Substitutions in a minibinder against Candida albicans glyoxalase 3

The surface of Candida albicans glyoxalase 3 covered by this 77-residue minibinder was made of helices and loops, with aliphatic and aromatic side chains lying among several acidic ones. All structures and outcomes described here came from computation, and no affinity was measured.

Target sequence: MVKVLLALTSYNETFYSDGKKTGVFVVEALHPFEVFRKKGYEIQLASETGTFGWDDHSVVPDFLNGEDKEIFDNVNSEFNVALKNLKKASDLDPNDYDIFFGSAGHGTLFDYPNAKDLQKIATTVYDKGGVVSAVCHGPAIFENLNDPKTGEPLIKGKKITGFTDIGEDILGVTDIMKKGNLLTIKQVAEKEGATYIEPEGPWDNFTVTDGRIVTGVNPQSAVKTAEDVIAAFECN

Starting binder sequence: MLGVTREDLRRAFVVPDERRGKARFYFRFSPIHVVAVDERGRLVGSSAPLLEPAYRALLEENRDVVLERVVEALEAQ

Backbone model:
Amino acid sequence: MVKVLLALTSYNETFYSDGKKTGVFVVEALHPFEVFRKKGYEIQLASETGTFGWDDHSVVPDFLNGEDKEIFDNVNSEFNVALKNLKKASDLDPNDYDIFFGSAGHGTLFDYPNAKDLQKIATTVYDKGGVVSAVCHGPAIFENLNDPKTGEPLIKGKKITGFTDIGEDILGVTDIMKKGNLLTIKQVAEKEGATYIEPEGPWDNFTVTDGRIVTGVNPQSAVKTAEDVIAAFECN
Amino acid sequence: MLGVTREDLRRAFVVPDERRGKARFYFRFSPIHVVAVDERGRLVGSSAPLLEPAYRALLEENRDVVLERVVEALEAQ
């Protein structure tokens, strides 16, 4: 049975200029969860600390509506049951997983770069032939992440995508990110020796597959990112 | 109800993007609401797809303001 580690950021603090918190962007966890479950994959949700909170913007009707809202509100949905079973990454055996999927929210920029236990799962998955993936800001997981087999960054020489620098400027969070010493996803790619592939626009449905590394740009890309993970894993 | 007005178009923070040989202009109305238009002021994308029909109507009704803001953004570079 294929097992997915679906990572969530533990960061849930005030971030936006309107005083709202960043955290997990709901549909960037929910949509991949549903894609993998529909395929029959087993999913373990995990975060570095065993805690999480929602990005305050991600729960408003503009971003959470229709069937997504129904699932979110249903305390007995498979998604909500899995959230109740959220694990601290250090409590998990990295060898149990075939796929790593880094979900998103600006909160990932604060913790994923130094989330050693999530990162250990990601490299273990990759080194045993699995797929490592992330969407939107989730590629922050690749910052400071060396492959123990090579001693080099896991994504060195790889093509990746993720949320765009112009998207950060448009959202007005660039100054907040600079004050926090947070890198954009393009900057993470450049730092780690990867090639960042930019979509035409920051909200386009856009993904990049490079072997067993699969990345997507934004919430609109979350479904396709997860589908491309399945394709990469099952062709592997 | 969209809740975004002609006056909001005048006040929006506008970010130009000409890097791809096609100009796009991003109108930010709030920390979460962004609309992308082309150089003719037509909707080409947004951060909230559910709202796009209403944004399209607003932009068409107010093309004069939209185009004025596009010109202002280009001149500010």
């Amino acid at each position: 049975m294929v097992k997915v580690l679906l990572a969530l950021t533990s960061y849930n603090e005030t971030f936006y200029s309107d005083g709202k918190k960043t955290g997990v962007f709901v549909v960037e966890a929910l949509h991949p969860f549903e894609v993998f479950r529909k395929k029959g994959y087993e999913i373990q949700l995990a975060s570095e600390t065993g805690t999480f909170g929602w990005d305050d913007h991600s729960v408003v009707p503009d971003f959470l509506n229709g069937e997504d809202k129904e699932i979110f509100d249903n305390v007995n949905s498979e998604f909500n049951v899995a959230l109740k079973n959220l694990k601290k990454a250090s409590d998990l055996d990295p060898n149990d997983y075939d796929i790593f999927f880094g979900s998103a929210g600006h909160g990932t920029l604060f913790d994923y770069p130094n989330a050693k236990d999530l990162q250990k799962i990601a490299t273990t998955v990759y080194d045993k032939g699995g797929v490592v993936s992330a969407v939107c800001h989730g590629p922050a997981i690749f910052e400071n992440l060396n492959d123990p087999k090579t001693g080099e960054p896991l994504i060195k020489g790889k093509k990746i995508t993720g949320f765009t620098d112009i998207g950060e400027d448009i959202l007005g969070v660039t100054d907040i990110m600079k004050k926090g010493n947070l890198l954009t996803i393009k900057q993470v790619a450049e730092k780690e020796g990867a090639t960042y592939i930019e979509p035409e626009g920051p909200w386009d449905n856009f993904t990049v597959t490079d072997g067993r590394i699969v990345t997507g740009v934004n919430p609109q890309s979350a479904v396709k990112t997860a589908e491309d993970v399945i394709a990469a894993f099952e062709c592997n | 109800m969209l809740g975004v007005t002609r006056e909001d178009l005048r006040r929006a923070f506008v970010v130009p993007d000409e890097r791809r040989g096609k100009a796009r202009f991003y109108f930010r109305f709030s920390p979460i609401h962004v609309v992308a238009v082309d150089e003719r002021g037509r909707l080409v994308g947004s951060s909230a797809p559910l709202l796009e029909p209403a944004y399209r109507a607003l932009l068409e009704e107010n093309r004069d303001v939209v185009l004025e803001r596009v010109v202002e953004a280009l001149e500010a570079q």

In the starting model, binder strand residues Val15, Asp17, Tyr26, Arg28 and Val34 covered target Ile166, Ile170, Leu171, Pro202 and Trp203. Binder Arg19, Arg20 and Arg24 formed salt bridges with target Glu198 or Glu200, while binder Pro31, Ile32 and His33 met target Asp18, His57, Asp62 and Phe63. Each mutant was made from and compared with the reference, the best design up to that point, initially the starting binder.

E39L left predicted affinity about the same. Neither glutamate nor leucine made steady contact with the target from this binder loop, so the lost charge probably mattered little to the interface.

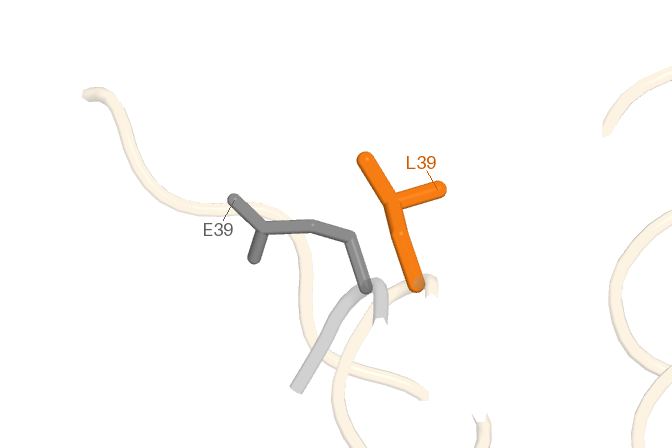
E39L is shown with the old side chain gray and the new one orange, with no target residue (blue in close-ups) near enough to draw. The close-ups each come from a single predicted structure, whose polar contacts are dashed; the text goes by what most predictions agree on, which may be fewer bonds.

S47L+P49Q produced no clear change in predicted affinity. In a binder loop, Leu47 kept the serine's contact with target Trp203 and also reached target Phe63. Binder Gln49, in the second helix, lost the proline's faint contact with target Gln220, and binder His33 lost its hydrogen bond to target Asp62. Gains and losses may have cancelled.

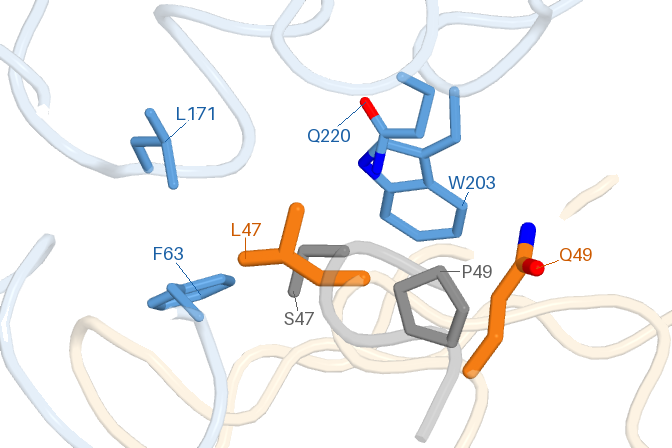
S47L+P49Q is shown with target Phe63, Leu171, Trp203 and Gln220.

With E39L+L51Q, predicted affinity held level. Binder position 39 again had no steady partner, and Gln51 in the second helix only grazed target Asp62, as leucine had. The polar amide evidently found little to do there.

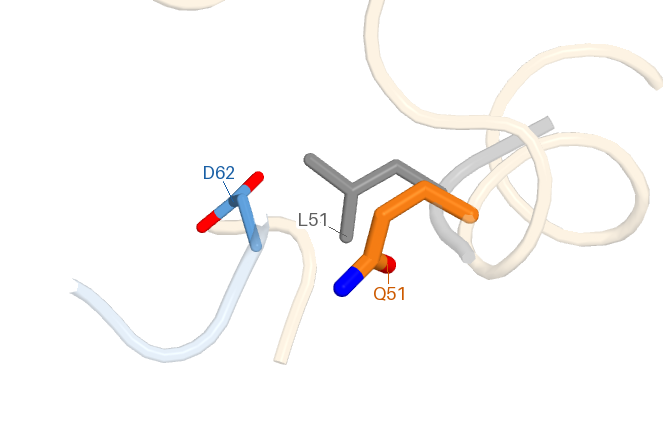
L51Q is shown beside target Asp62.

P31A+S46V made little difference to predicted affinity. Replacing the loop proline with alanine moved its contact from target Asp18 to His57. In the binder's fourth strand, Ser46 had brushed target Trp203 and Gln220, whereas valine brushed only Trp203, making scant use of its added hydrophobic surface.

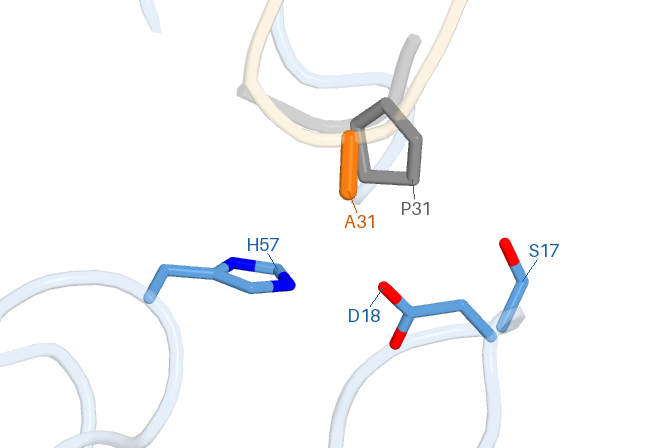
P31A is shown with target Ser17, Asp18 and His57.

Predicted affinity was essentially unchanged by P16A. Alanine frees a backbone amide that proline lacks, which can matter in a strand, but both residues made only glancing contact with target Ile166 from the binder's first strand.

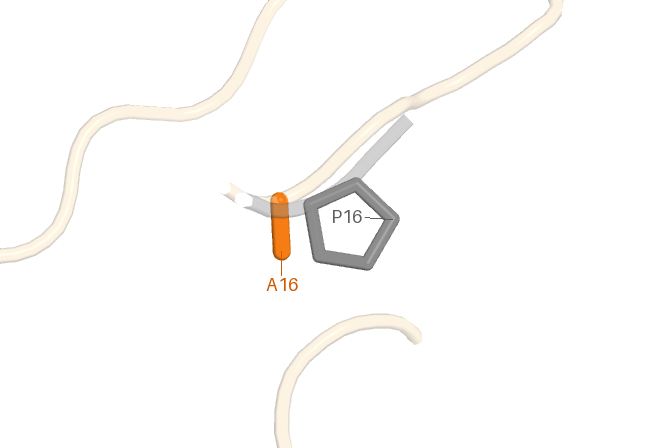
P16A is shown with no target residue near enough to draw.

R20G was neutral for predicted affinity. The binder's loop arginine had rested against target Glu198 and Glu200, with a salt bridge to Glu198 and a hydrogen bond to the Pro199 backbone. Glycine kept none of these. New links from binder Arg19 to the target Glu200 backbone and from binder Arg24 to target Asp204 may have compensated.

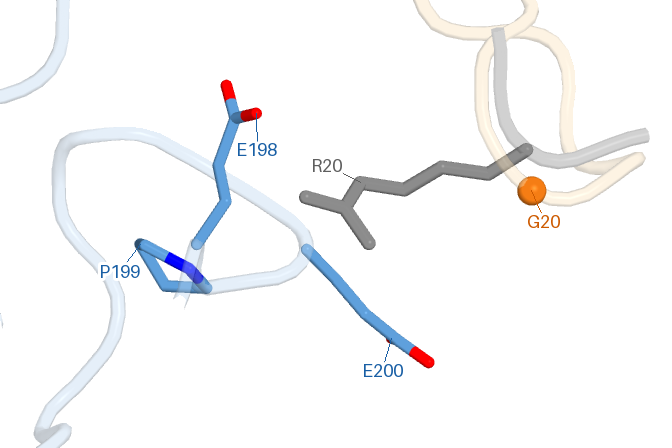
R20G is shown with target Glu198, Pro199 and Glu200.

Predicted affinity fell sharply with D17A+R20M. Binder Asp17, in the first strand, had lain against target Ile166, and binder Arg20 had engaged the target's acidic loop. The mutant could not be placed reliably on the target, so no new contacts could be read and the two substitutions could not be separated.

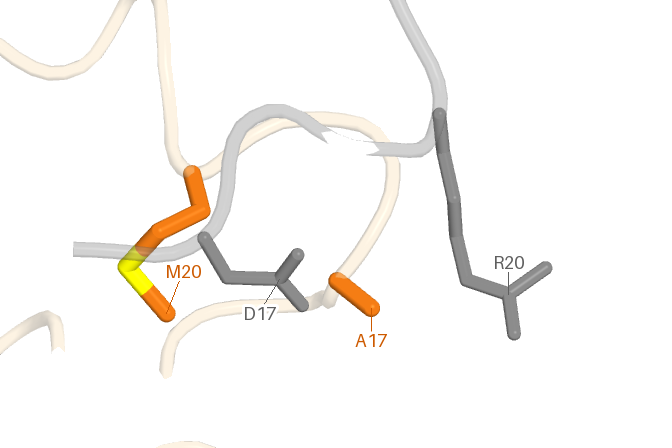
D17A+R20M is shown with the old binder laid onto the new pose and no target residue near enough to draw.

D17T+R20G caused a large fall in predicted affinity, and the binder's position was again uncertain. Because R20G alone had been tolerated, the result implicated the loss of binder Asp17, at least when Arg20 was also absent. Its contact with target Ile166 did not by itself explain such sensitivity.

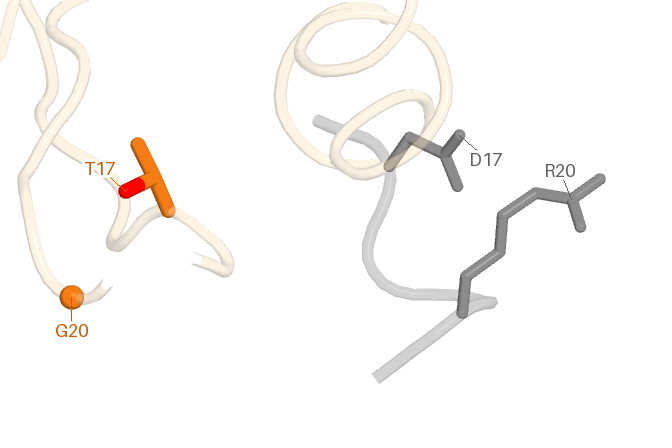
D17T+R20G is shown with the old binder overlaid on the new pose and no target residue within drawing range.

After A48F, predicted affinity stayed about where it was. The loop alanine had scarcely reached target Asp62, while phenylalanine lay against both Asp62 and Phe63. Binder Asp17 and Arg19 lost contact with target Ile166, possibly offsetting the new aromatic packing.

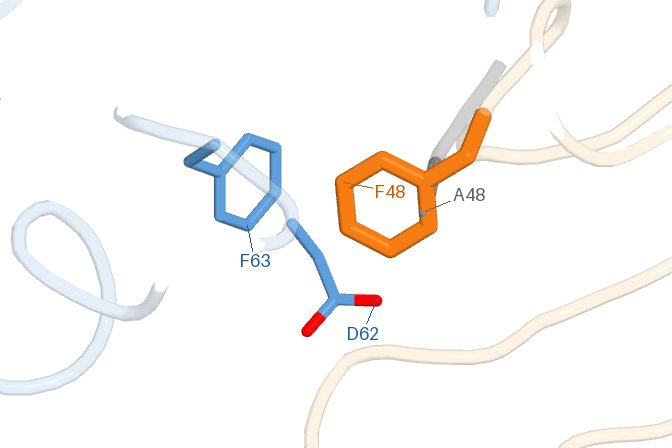
A48F is shown with target Asp62 and Phe63.

For R20K+H33R, predicted affinity fell steeply, and no dependable pose emerged. His33, in the binder's third strand, had touched and hydrogen-bonded to target Asp62. Since binder position 20 had tolerated glycine, the likelier cause was a poor fit of the longer Arg33 despite its complementary charge, although neither substitution was tested alone.

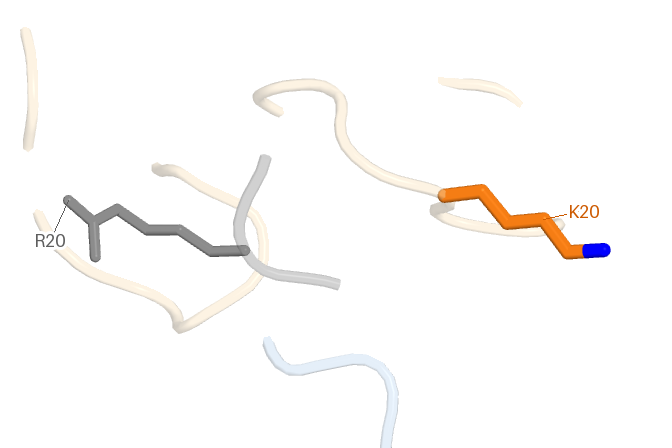
R20K is shown with the old binder superimposed on the new pose and no target residue close enough to include.

R20N had no appreciable effect on predicted affinity. Asparagine gave up the arginine's salt bridge and hydrogen bond and only skimmed target Pro199 and Glu200. As with glycine, binder Arg24 gained a salt bridge to target Asp204, suggesting some redundancy among the arginines.

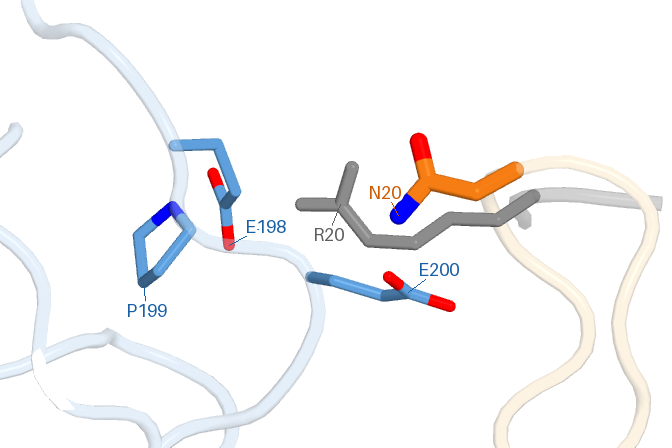
R20N is shown with target Glu198, Pro199 and Glu200.

Predicted affinity rose slightly with L50A, which became the reference. In the binder's second helix, leucine had grazed target Pro61 and Asn65, and alanine grazed only Asn65. The benefit may have been indirect: binder Arg24 paired with target Asp204, binder Arg28 hydrogen-bonded to the target Ile170 backbone, and binder Ile32 reached target Asp62. The first two contacts had also appeared in neutral mutants, however.

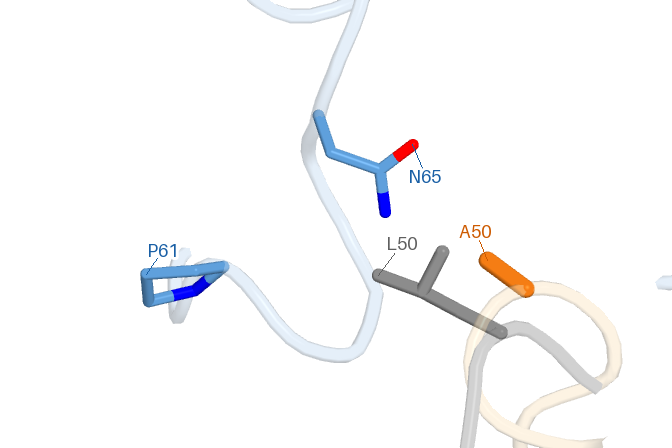
L50A is shown with target Pro61 and Asn65.

P31D+S47N gave a large rise in predicted affinity, and both substitutions entered the reference. Binder Asp31 stayed against target Asp18, bringing two negative charges together. Binder Asn47 lost the serine's backbone hydrogen bond to target Gln220 but touched target Phe63 as well as Trp203. Spanning those rings seemed the more plausible benefit, yet leucine had done so earlier without a gain, so the contacts explained the result only in part.

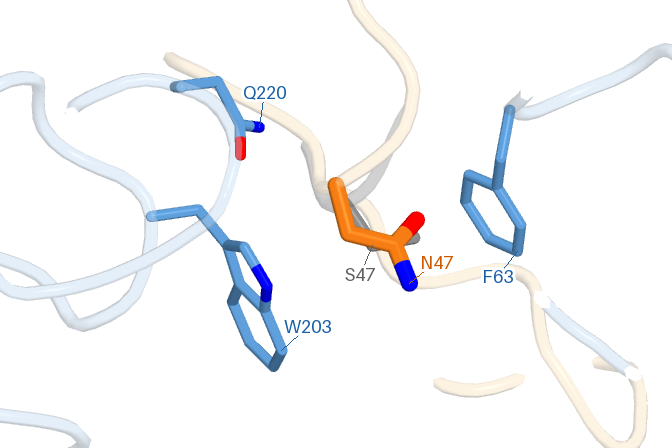
S47N is shown with target Phe63, Trp203 and Gln220.

With R20N+V34F, predicted affinity fell far below the reference. Val34, in the binder's third strand, had bridged target Ile170 and Trp203; phenylalanine met Ile170 and Leu171 instead, and binder Arg28 lost contacts with both. Binder Asn20 surrendered a hydrogen bond to the target Glu198 backbone. As R20N had been neutral earlier, crowding by the ring was the more probable cause.

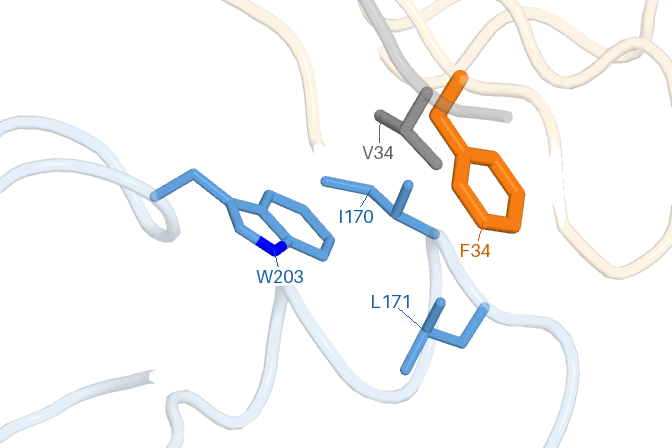
V34F is shown with target Ile170, Leu171 and Trp203.

D17E led to a fall in predicted affinity. Glutamate kept the charge and the contact with target Ile166, but binder Val15 lost contact with that residue, and binder Arg19 lost its salt bridge to target Glu198. Although binder Arg20 gained one to target Glu200, the extra methylene apparently unsettled its neighbours.

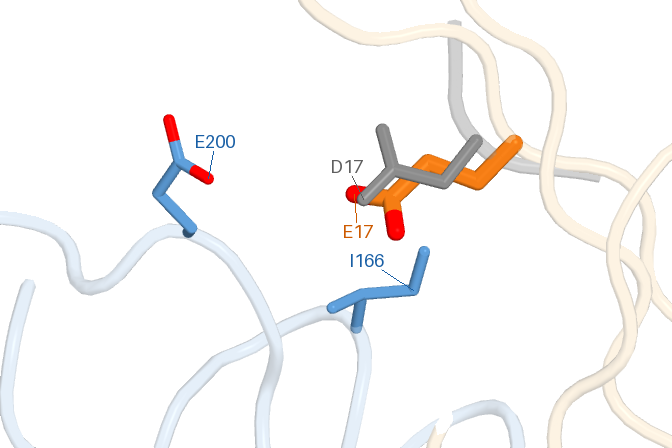
D17E is shown with target Ile166 and Glu200.

Predicted affinity rose with F13R+D31P, and this mutant became the reference. Phe13, in the binder's first strand, had hardly reached target Asp169 and Ile170. Arginine lay against Asp169, forming a salt bridge to its side chain and a hydrogen bond to its backbone. Restoring binder Pro31 kept the contact with target Asp18 without the like charge. Either change could have contributed.

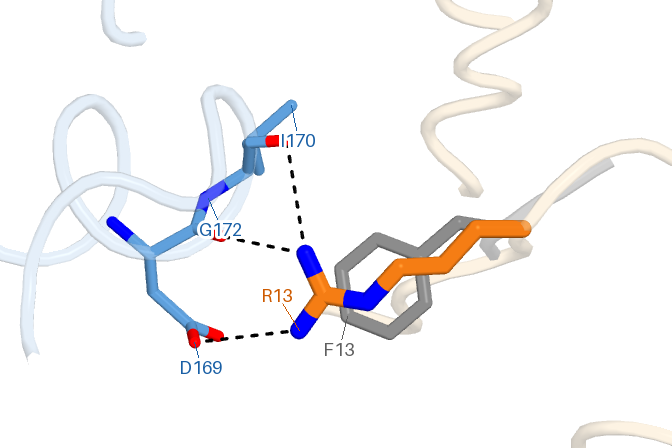
F13R is shown with target Asp169, Ile170 and Gly172.

T5S+P31D brought a slight fall in predicted affinity. Binder loop position 5 had no steady target contact before or after. Binder Asp31 gained a hydrogen bond to target Ser17 but again sat beside target Asp18, where repulsion may have outweighed that bond.

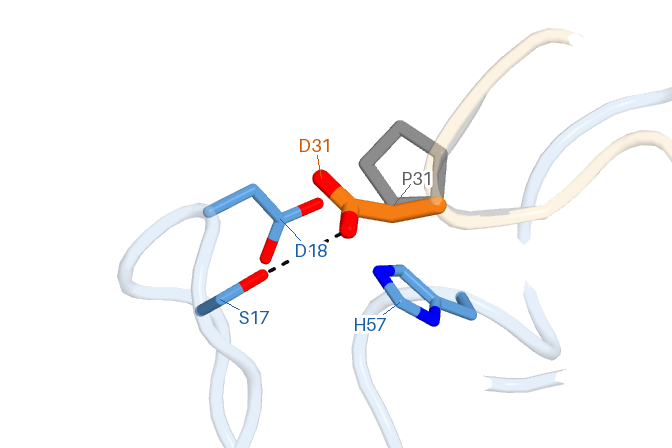
P31D is shown with target Ser17, Asp18 and His57.

For Y26L+P49E, the fall in predicted affinity was large. Tyr26, in the binder's second strand, had spanned target Ile170 and Pro202, whereas leucine met Ile166 and Ile170 and no longer reached the proline. Binder Arg13 and Arg20 each lost a hydrogen bond to the target backbone. Binder Glu49 kept the contact with target Gln220 but replaced a rigid helix residue with an acid, so either substitution may have been responsible.

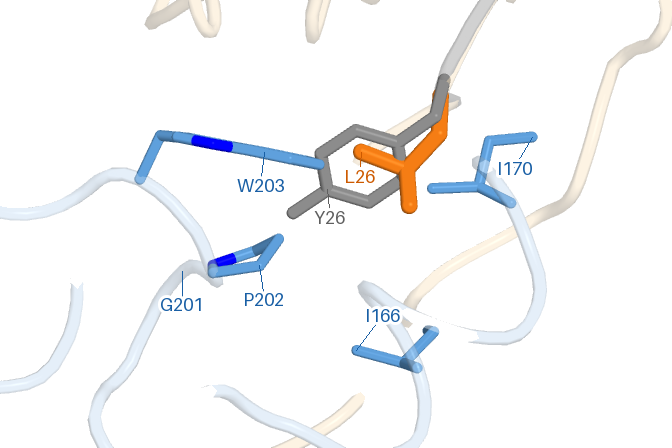
Y26L is shown with target Ile166, Ile170, Gly201, Pro202 and Trp203.

The best design overall carried F13R+S47N+L50A. Its predicted affinity was far above that of the start, and its interface was modelled with confidence.

Final binder sequence: MLGVTREDLRRARVVPDERRGKARFYFRFSPIHVVAVDERGRLVGSNAPALEPAYRALLEENRDVVLERVVEALEAQ

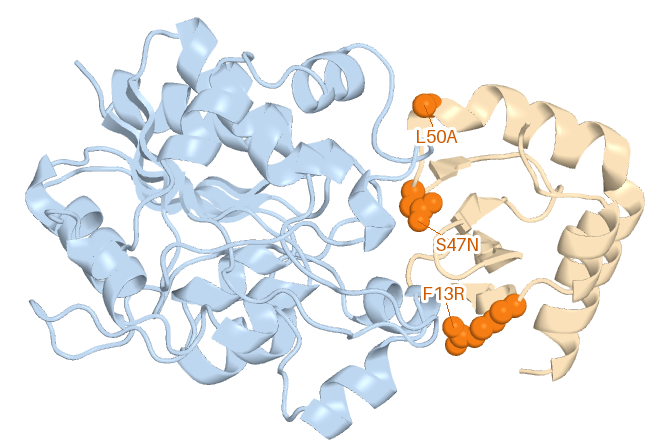
The whole final complex is shown with the target pale blue, the binder pale orange and the side chains that differ from the start as orange spheres.

The predictions favored a closely fitted hydrophobic centre, with binder Val15, Tyr26 and Val34 around target Ile170, the tyrosine reaching target Pro202 and the compact valine reaching target Trp203. Around it they favored polar partners: binder Arg13 for target Asp169, binder Arg19 for target Glu198, binder Arg28 for the target Leu171 backbone and binder His33 for target Asp62. The preferred binder also placed its short Asp17 against target Ile166, its Ile32 against target His57 and Phe63, and its Asn47 against target Phe63 and Trp203, with a small alanine at binder position 50.

The predictions disfavored lengthening binder Asp17 and, more tentatively, an acid facing target Asp18. Mutants that removed the binder's acid at 17, shrank Tyr26, enlarged Val34 or replaced His33 with arginine fared much worse, though each carried a second substitution. Binder Arg20 tolerated smaller residues when changed alone, and added hydrophobic bulk at binder positions 46 to 48 brought no predicted gain.